User: Which surface of human C11orf68 (UPF0696 protein) does this 97-residue minibinder cover?

Target: EDGFTAEHLAAEAMAADMDPWLVFDARTTPATELDAWLAKYPPSQVTRYGDPGSPNSEPVGWIAVYGQGYSPNSGDVQGLQAAWEALQTSGRPITPGTLRQLAITHHVLSGKWLMHLAPGFKLDHAWAGIARAVVEGQLQVAKVSPRAKEGGRQVICVYTDDFTDRLGVLEADSAIRAAGIKCLLTYKPDVYTYLGIYRANRWHLCPTLYESRFQLGGSARGSRVLDRANNVELT

Starting binder: DPEEKEELIEKLIELIRRALERARRLAEEGRVDEAKWLMIKARIIAYIYAEMTGDPELVREVIREAVEILREIAEKTGDPKAEEALKLAEEKLKSVE

Folding the sequences together gives this model.
């Protein structure tokens, strides 16, 4: 099997984190300017490295929208990392409960709903809906990857501030569905990202905590959400 | 696939170097919080490396380099954020040695 796909994607994401971002910041930019910005920088046309014919002449790592109430609070990530390193040498078992407790102890509680879409109208439409939901206050912050070479799938990340607040995570899922998004969503707590834990890991941890599937007429929320860690349907 | 693994390992090492060099530059400009985030990212990348290879030594190297960067900045600027970060980083380094 191609056993390093997740690691390769993680490396690309880390590289993107270090390049410039295109940001619409509702805290400093009037909401009336959002539609023009979206039209200028559709994610299917913003290129990772500034290709000829794209709206950007420089590399772009991420395209992001910050809501009016966005207040960055990543918690004690350095303390989290130190505790993780100590835990690995302690001989104690490493389980999903262990990761949850580390996250709580260090207040590293954020997480994100993820969706993967091919470049084109569907991606640009989904992003525009998410961006509007962020500016209108139904969501807090979101980002989307720019177009990579050869039209590979791009990712939209919609952040929530506390993965242990199940109601808040489900409310974000509902806001995403209200924006007309029908694709599969997966939810990953940031604790896994900060500890470099991806699908293929020696502890057999599952970094995807929830899956959300669009469900027409089956739920008041418009989706069916599965807790992947406990294999339990929440809706 | 050993060839794919080798290429990814080289990419991870290069990303760590980029992150730490940029962290040093940002800290020299007084942008300590941004430098700390790049040190966090370098450490994440080192975790990925350690998982792929079974060898945690690169994690230790990243921690040592981060301590050196913070020490230099604390000495040059006296920035309380750099001094606090240095104290915590030095405590961590002692615990792994």
């Amino acid at each position: 099997e191609d056993g390093f796909t997740a690691e390769h994607l993680a490396a690309e994401a880390m590289a993107a984190d270090m390049d410039p971002w295109l940001v619409f910041d509702a805290r400093t930019t009037p909401a009336t300017e959002l539609d023009a910005w979206l039209a200028k920088y559709p994610p299917s046309q913003v290129t990772r490295y500034g290709d000829p014919g794209s709206p950007n002449s420089e590399p772009v790592g991420w395209i992001a929208v910050y809501g009016q109430g966005y207040s960055p609070n990543s918690g004690d990530v350095q303390g989290l990392q130190a505790a993780w390193e100590a835990l690995q040498t302690s001989g104690r078992p490493i389980t999903p409960g262990t990761l949850r407790q580390l996250a709580i102890t260090h207040h590293v509680l954020s997480g994100k709903w993820l969706m993967h879409l091919a470049p084109g109208f569907k991606l640009d439409h989904a992003w525009a809906g998410i961006a509007r939901a962020v500016v209108e206050g139904q969501l807090q912050v979101a980002k989307v990857s720019p177009r990579a070479k050869e039209g590979g799938r791009q990712v939209i990340c919609v952040y929530t501030d506390d993965f242990t607040d199940r109601l808040g995570v489900l409310e974000a899922d509902s806001a995403i569905r209200a924006a007309g998004i029908k694709c599969l969503l997966t939810y990953k707590p940031d604790v896994y990202t900060y500890l470099g834990i991806y699908r293929a890991n020696r502890w057999h941890l599952c970094p995807t905590l929830y899956e959300s599937r669009f469900q027409l007429g089956g739920s008041a929320r418009g989706s069916r959400v599965l807790d992947r860690a406990n294999n339990v349907e929440l809706t | 696939d050993p060839e794919e693994k080798e290429e990814l390992i080289e990419k991870l090492i290069e990303l760590i170097r980029r992150a730490l060099e940029r962290a040093r530059r940002l800290a020299e400009e007084g942008r300590v919080d941004e430098a700390k985030w790049l040190m966090i990212k370098a450490r994440i990348i080192a975790y990925i490396y350690a998982e792929m290879t079974g060898d945690p030594e690169l994690v230790r190297e990243v921690i040592r380099e981060a301590v050196e960067i913070l020490r230099e900045i604390a000495e040059k600027t006296g920035d309380p954020k750099a001094e606090e970060a240095l104290k915590l980083a030095e405590e961590k380094l002692k615990s792994v040695e």

Expert: It covers a mostly helical surface. Binder helix 1 follows the target from Phe4 to Asp19, helix 2 lies across target Met14, Gln81 and Tyr194, and helix 4 reaches target Ala82 and Glu85. All structures and outcomes here are computed, and none is confirmed by experiment.

User: In the first round, does p.Met39Leu + p.Ile63Met + p.Lys92Val in the binder weaken binding?

Expert: Yes, it is predicted to, so the start remains the working design. Val92 still rests against target Ala82 and Glu85 but lacks lysine's salt bridge to Glu85. Position 63 loses its faint touch on that glutamate, and 39 has no steady target contact either way.

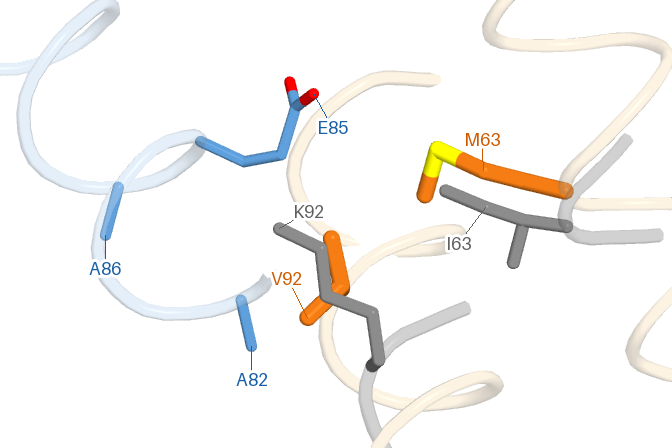
Binder p.Lys92Val + p.Ile63Met, with old side chains gray, new ones orange, and target Ala82, Glu85 and Ala86 blue. Dashes in these pictures mark polar contacts in a single prediction; a bond that most other predictions lack is treated as absent in the text.

User: Could p.Met39Phe + p.Ile63Met + p.Lys92Ala boost binding?

Expert: Yes, slightly, in the prediction, and this becomes the working design. Ala92 keeps only target Ala82, Met63 settles against target Glu85, and Phe39 makes no lasting contact. Binder positions 43 and 92 both lose salt bridges to Glu85, suggesting those bridges are dispensable.

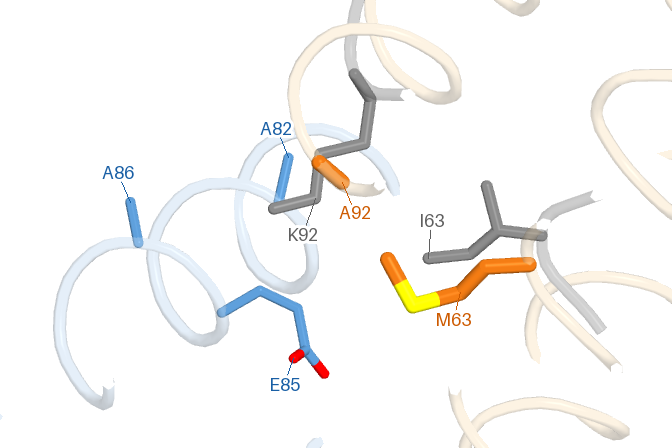
Binder p.Lys92Ala + p.Ile63Met with target Ala82, Glu85 and Ala86.

User: My colleague thinks p.Phe39Leu + p.Arg43Met binds more poorly than the working design. Is that true?

Expert: Yes, predicted binding is slightly poorer, so the pair is dropped. Arg43 lies against target Gln81, whereas methionine only grazes target Gln81 and Glu85. Position 39 stays out of contact. Arginine may suit this polar patch better, though the mutations are not separated.

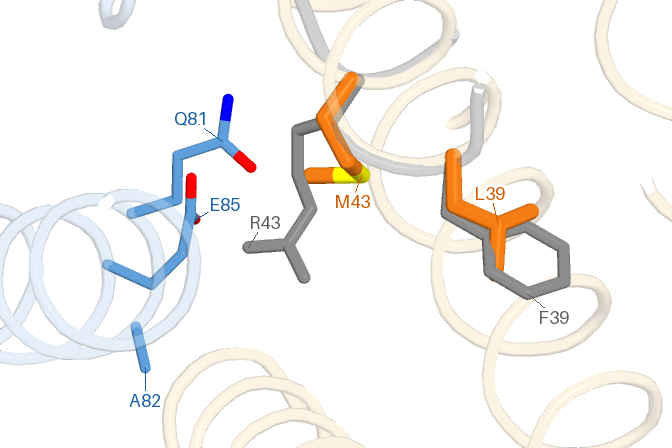
Binder p.Arg43Met + p.Phe39Leu with target Gln81, Ala82 and Glu85.

User: Does p.Phe39Leu + p.Ala89Ile undermine what the working design does well?

Expert: No, it is predicted to build on it slightly, and both mutations are kept. Neither new side chain steadily touches the target, and Ala89's brush with target Gln78 disappears. Binder Ile40 now meets Gln78 and Ala92 reaches target Glu85, so the benefit may be indirect.

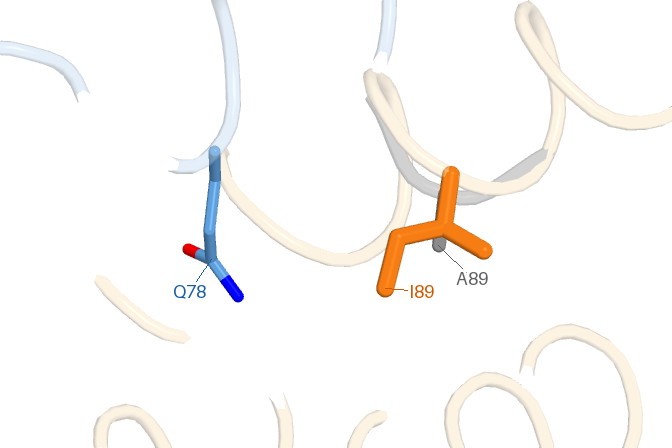
Binder p.Ala89Ile with target Gln78.

User: What would you expect p.Lys36Arg + p.Ile89Ala to do to binding strength?

Expert: I expect essentially nothing, and the working design stands. Lys36 leans on target Gln78, while Arg36 and Ala89 only skim it. Binder Arg43 regains its bridge to target Glu85, but Ser95 lets go of target Ala86 and Thr89.

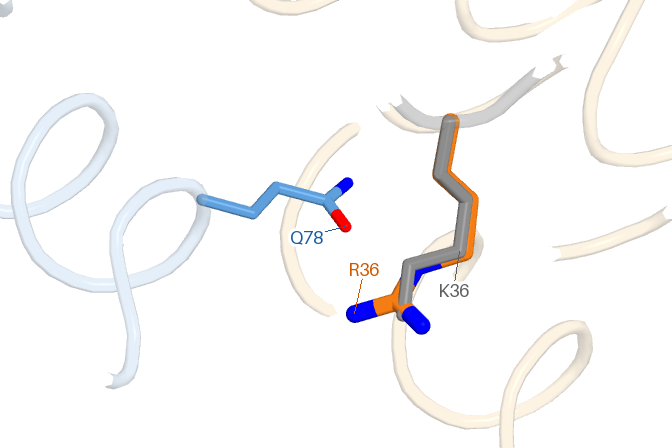
Binder p.Lys36Arg with target Gln78.

User: Suppose p.Ile89Ala + p.Ala92Leu is introduced. What happens?

Expert: Predicted binding becomes far weaker, and the pair is discarded. Leu92 touches target Ala82 and Glu85 as alanine does, and Ala89 grazes target Gln78. Binder Ser95 loses its contacts, but that also happens in the previous round, where Ala89 appears without penalty. Leucine may therefore be too bulky at 92, although the contacts alone do not explain so large a drop.

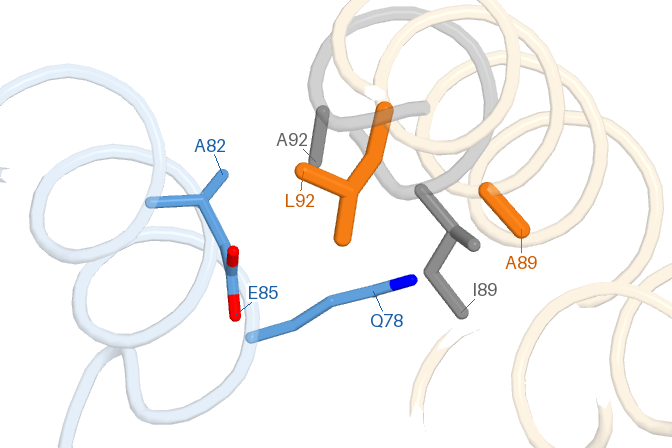
Binder p.Ala92Leu + p.Ile89Ala with target Gln78, Ala82 and Glu85.

User: Does p.Tyr49Phe + p.Ile89Ala weaken binding?

Expert: No, modelled binding looks unaffected, and neither is kept. Position 49 has no steady target contact with or without its hydroxyl, and Ala89 skims target Gln78. Binder Trp37 loses target Ser74 and Val77, perhaps offset by gains such as Arg43's bridge to target Glu85.

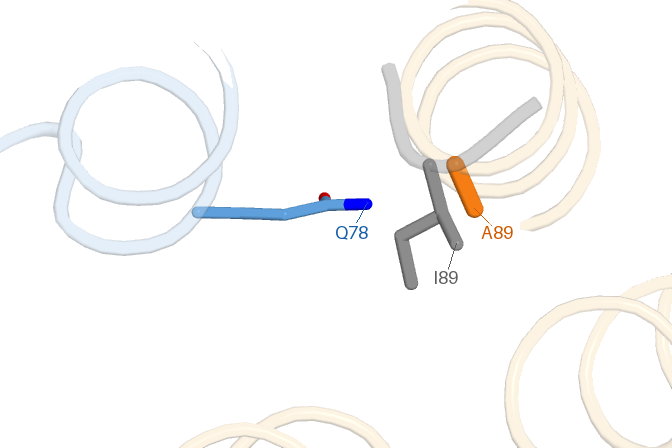
Binder p.Ile89Ala with target Gln78.

User: Could p.Leu15Val + p.Ser95Lys boost binding?

Expert: No, it slightly reduces predicted binding and is set aside. Leu15 spans target Ala11, Ala15 and Met18, while the shorter valine meets only target Met14, which binder Ile44 releases. Lys95 keeps target Ala86 but loses the backbone hydrogen bond with target Thr89. Either mutation could be responsible.

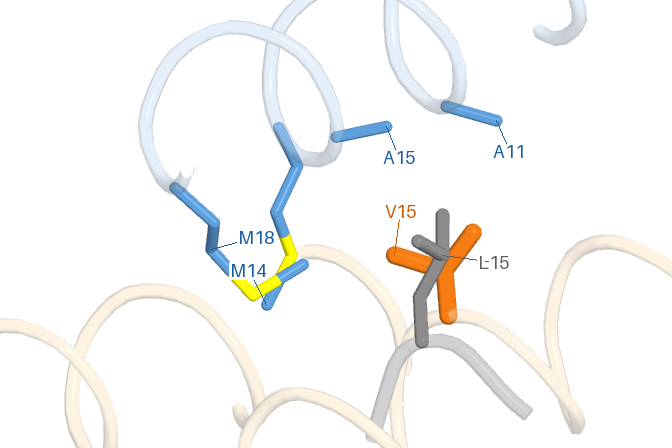
Binder p.Leu15Val with target Ala11, Met14, Ala15 and Met18.

User: Does the p.Arg60Glu + p.Ile89Ala variant bind more poorly, as my colleague suspects?

Expert: No, it is predicted to bind slightly more strongly and becomes the working design. Neither residue at 60 holds the target, and Ala89 just brushes target Gln78. Binder Arg43 bridges to target Glu85, and Ala85 gains a backbone hydrogen bond with Gln78. Both gains also appear in the neutral seventh round, so the cause is unclear.

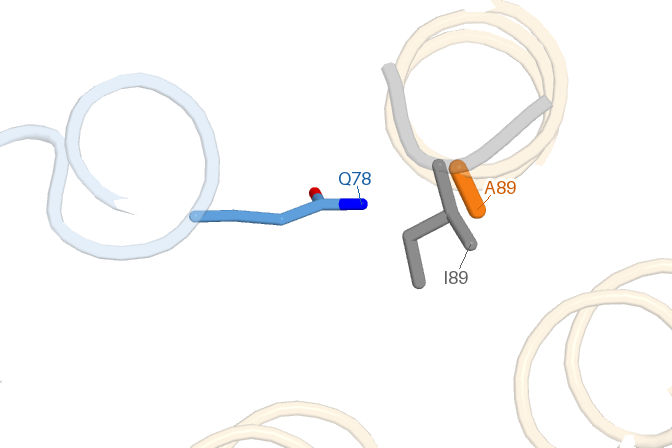
Binder p.Ile89Ala beside target Gln78.

User: Does p.Arg43Leu + p.Glu60Arg undermine the working design?

Expert: Yes, computed binding is weaker, so it is not adopted. Leucine still lies against target Gln81 but cannot form arginine's salt bridge with target Glu85. Position 60 remains out of contact. The lost bridge may matter here, though the reversal at 60 could contribute.

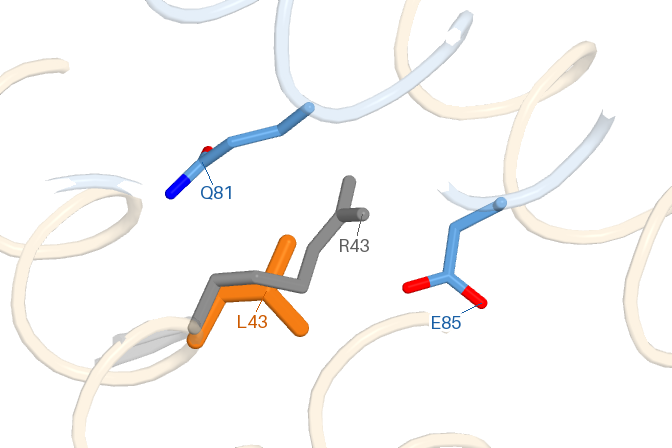
Binder p.Arg43Leu with target Gln81 and Glu85.

User: What do you expect from p.Val32Pro + p.Glu60Arg, if anything?

Expert: No real change is predicted, and the working design stays. Neither position engages the target before or after. Proline often disrupts helices, but 32 lies near the start of helix 2, where it may be easier to accommodate.

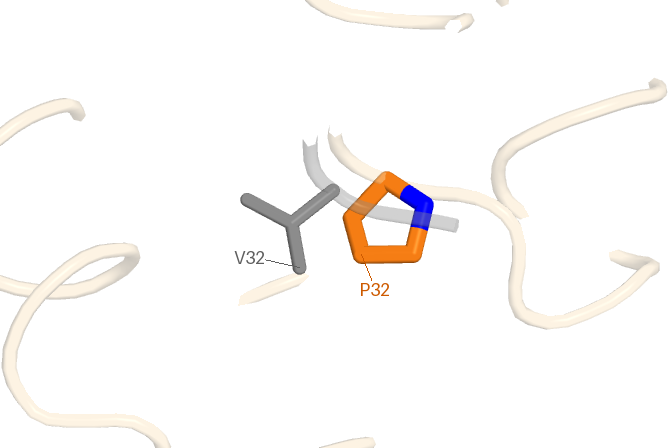
Binder p.Val32Pro, with no target residue near enough to draw.

User: Suppose the binder carries p.Tyr49Leu + p.Glu60Arg. What happens to binding?

Expert: Very little, by the prediction, so neither is carried forward. Both positions lack steady target contacts, old or new. Binder Trp37 slips off target Ser74 and Val77, while binder Asp1 meets the like-charged target Asp2.

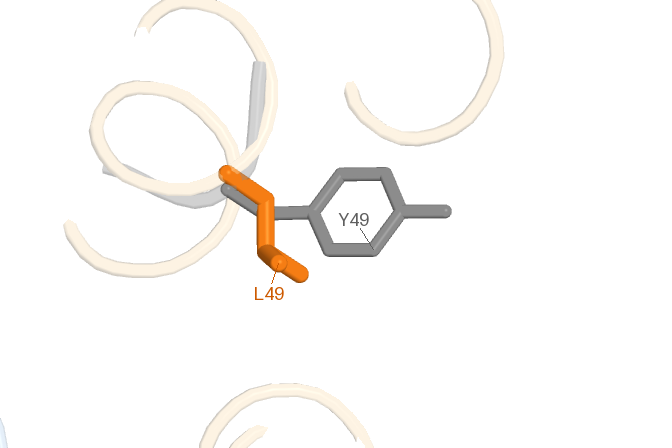
Binder p.Tyr49Leu, with no target residue close enough to show.

User: Does p.Ala50Glu + p.Met63Ile + p.Leu88Ile weaken binding?

Expert: No, it slightly strengthens predicted binding, and all three join the working design. Where Ala50 has no steady contact, glutamate forms a salt bridge with target Arg202. Ile63 and Ile88 preserve packing against target Glu85 and Gln78, respectively. The new charge pair is a plausible contributor, but is not isolated.

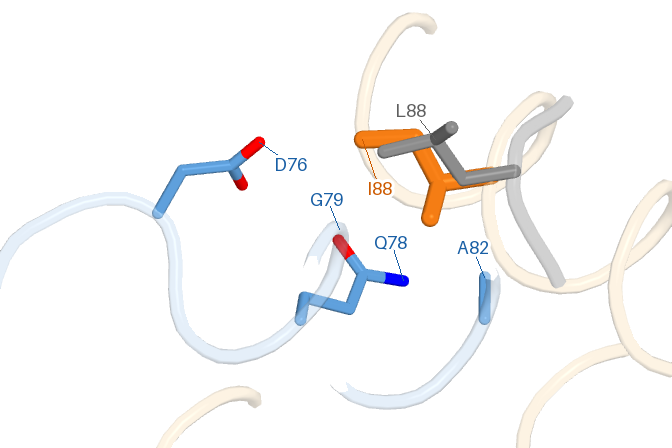
Binder p.Leu88Ile with target Asp76, Gln78, Gly79 and Ala82.

User: Could p.Glu4Asn boost binding?

Expert: No, modelled binding stays level, and Glu4 remains. Glutamate sits against the similarly negative target Asp2, whereas asparagine only grazes target His8. Relief from repulsion may cancel the lost packing, or this edge may matter little.

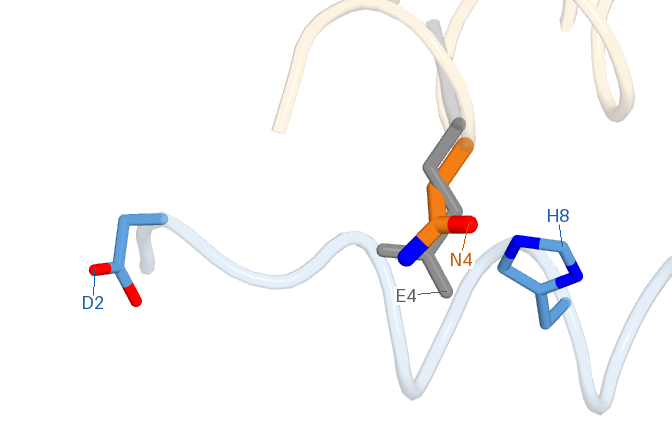
Binder p.Glu4Asn with target Asp2 and His8.

User: My colleague expects poorer binding from p.Glu50Ala + p.Glu60Arg + p.Ile88Leu. Do you agree?

Expert: No, predicted binding is comparable, and the working design is unchanged. Ala50 gives up the bridge to target Arg202, Leu88 covers target Gly79 as well as Gln78, and 60 stays uninvolved. Binder Glu51 trades target Asn201 for Trp203. The Glu50 bridge thus seems optional.

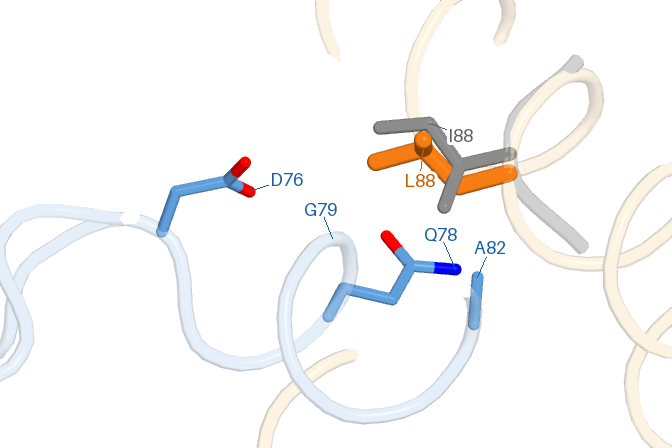
Binder p.Ile88Leu with target Asp76, Gln78, Gly79 and Ala82.

User: Does p.Arg22Gly undermine what the working design does well?

Expert: No, it keeps pace in the prediction, though it is not retained. Arg22 rests on target Met18 and hydrogen-bonds to its backbone, and glycine does neither. That contact appears expendable, or shifts around target Phe4 may compensate.

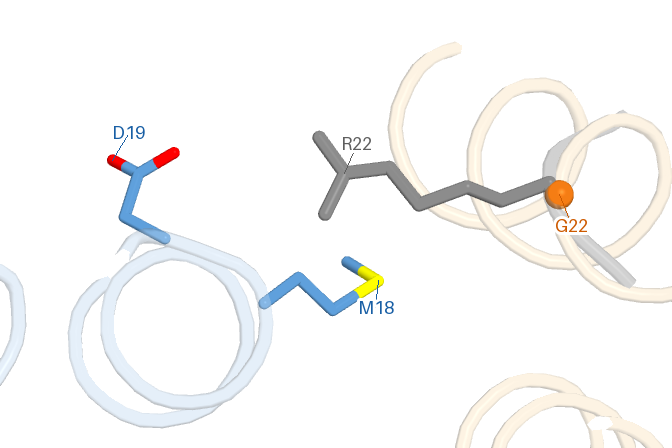
Binder p.Arg22Gly with target Met18 and Asp19.

User: Which design is best overall?

Expert: The one from round thirteen, which is predicted to bind far better than the start, with a confidently modelled interface. Its net change is p.Met39Leu + p.Ala50Glu + p.Arg60Glu + p.Leu88Ile + p.Lys92Ala.

Final binder: DPEEKEELIEKLIELIRRALERARRLAEEGRVDEAKWLLIKARIIAYIYEEMTGDPELVEEVIREAVEILREIAEKTGDPKAEEALKIAEEALKSVE

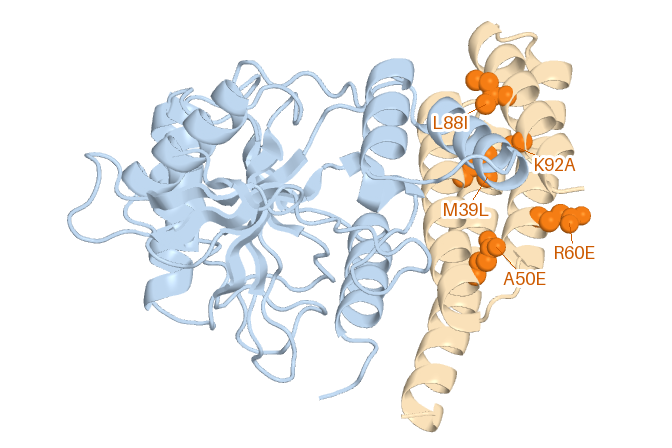
The whole final complex, with the target pale blue, the binder pale orange, and side chains that differ from the start as orange spheres.

User: What does this target want from a binder?

Expert: The predictions favor a hydrophobic helix 2 face bordered by complementary charges. Binder Trp37, Leu38, Ile40, Ile44, Ile45 and Ile48 cover target Met14, Met18, Val77, Tyr194 and Tyr198. Binder Tyr47 lies against target Trp84 and Leu195 and hydrogen-bonds to target Gln81 and Glu85, while binder Lys41 and Glu51 pair with target Asp17 and Arg202. None of these binder residues is mutated, so their importance is inferred from contacts.

The rounds, mostly through combined mutations, favor a small alanine at binder 92 facing target Ala82, arginine at 43 beside target Gln81 and Glu85, and possibly leucine at 15 and serine at 95. Leucine or isoleucine serves at 88, an acid at 50 is optional, and 4, 22, 32 and 49 tolerate the substitutions tried. The predictions lean against leucine or valine at 92, methionine or leucine at 43, and valine at 15 combined with lysine at 95.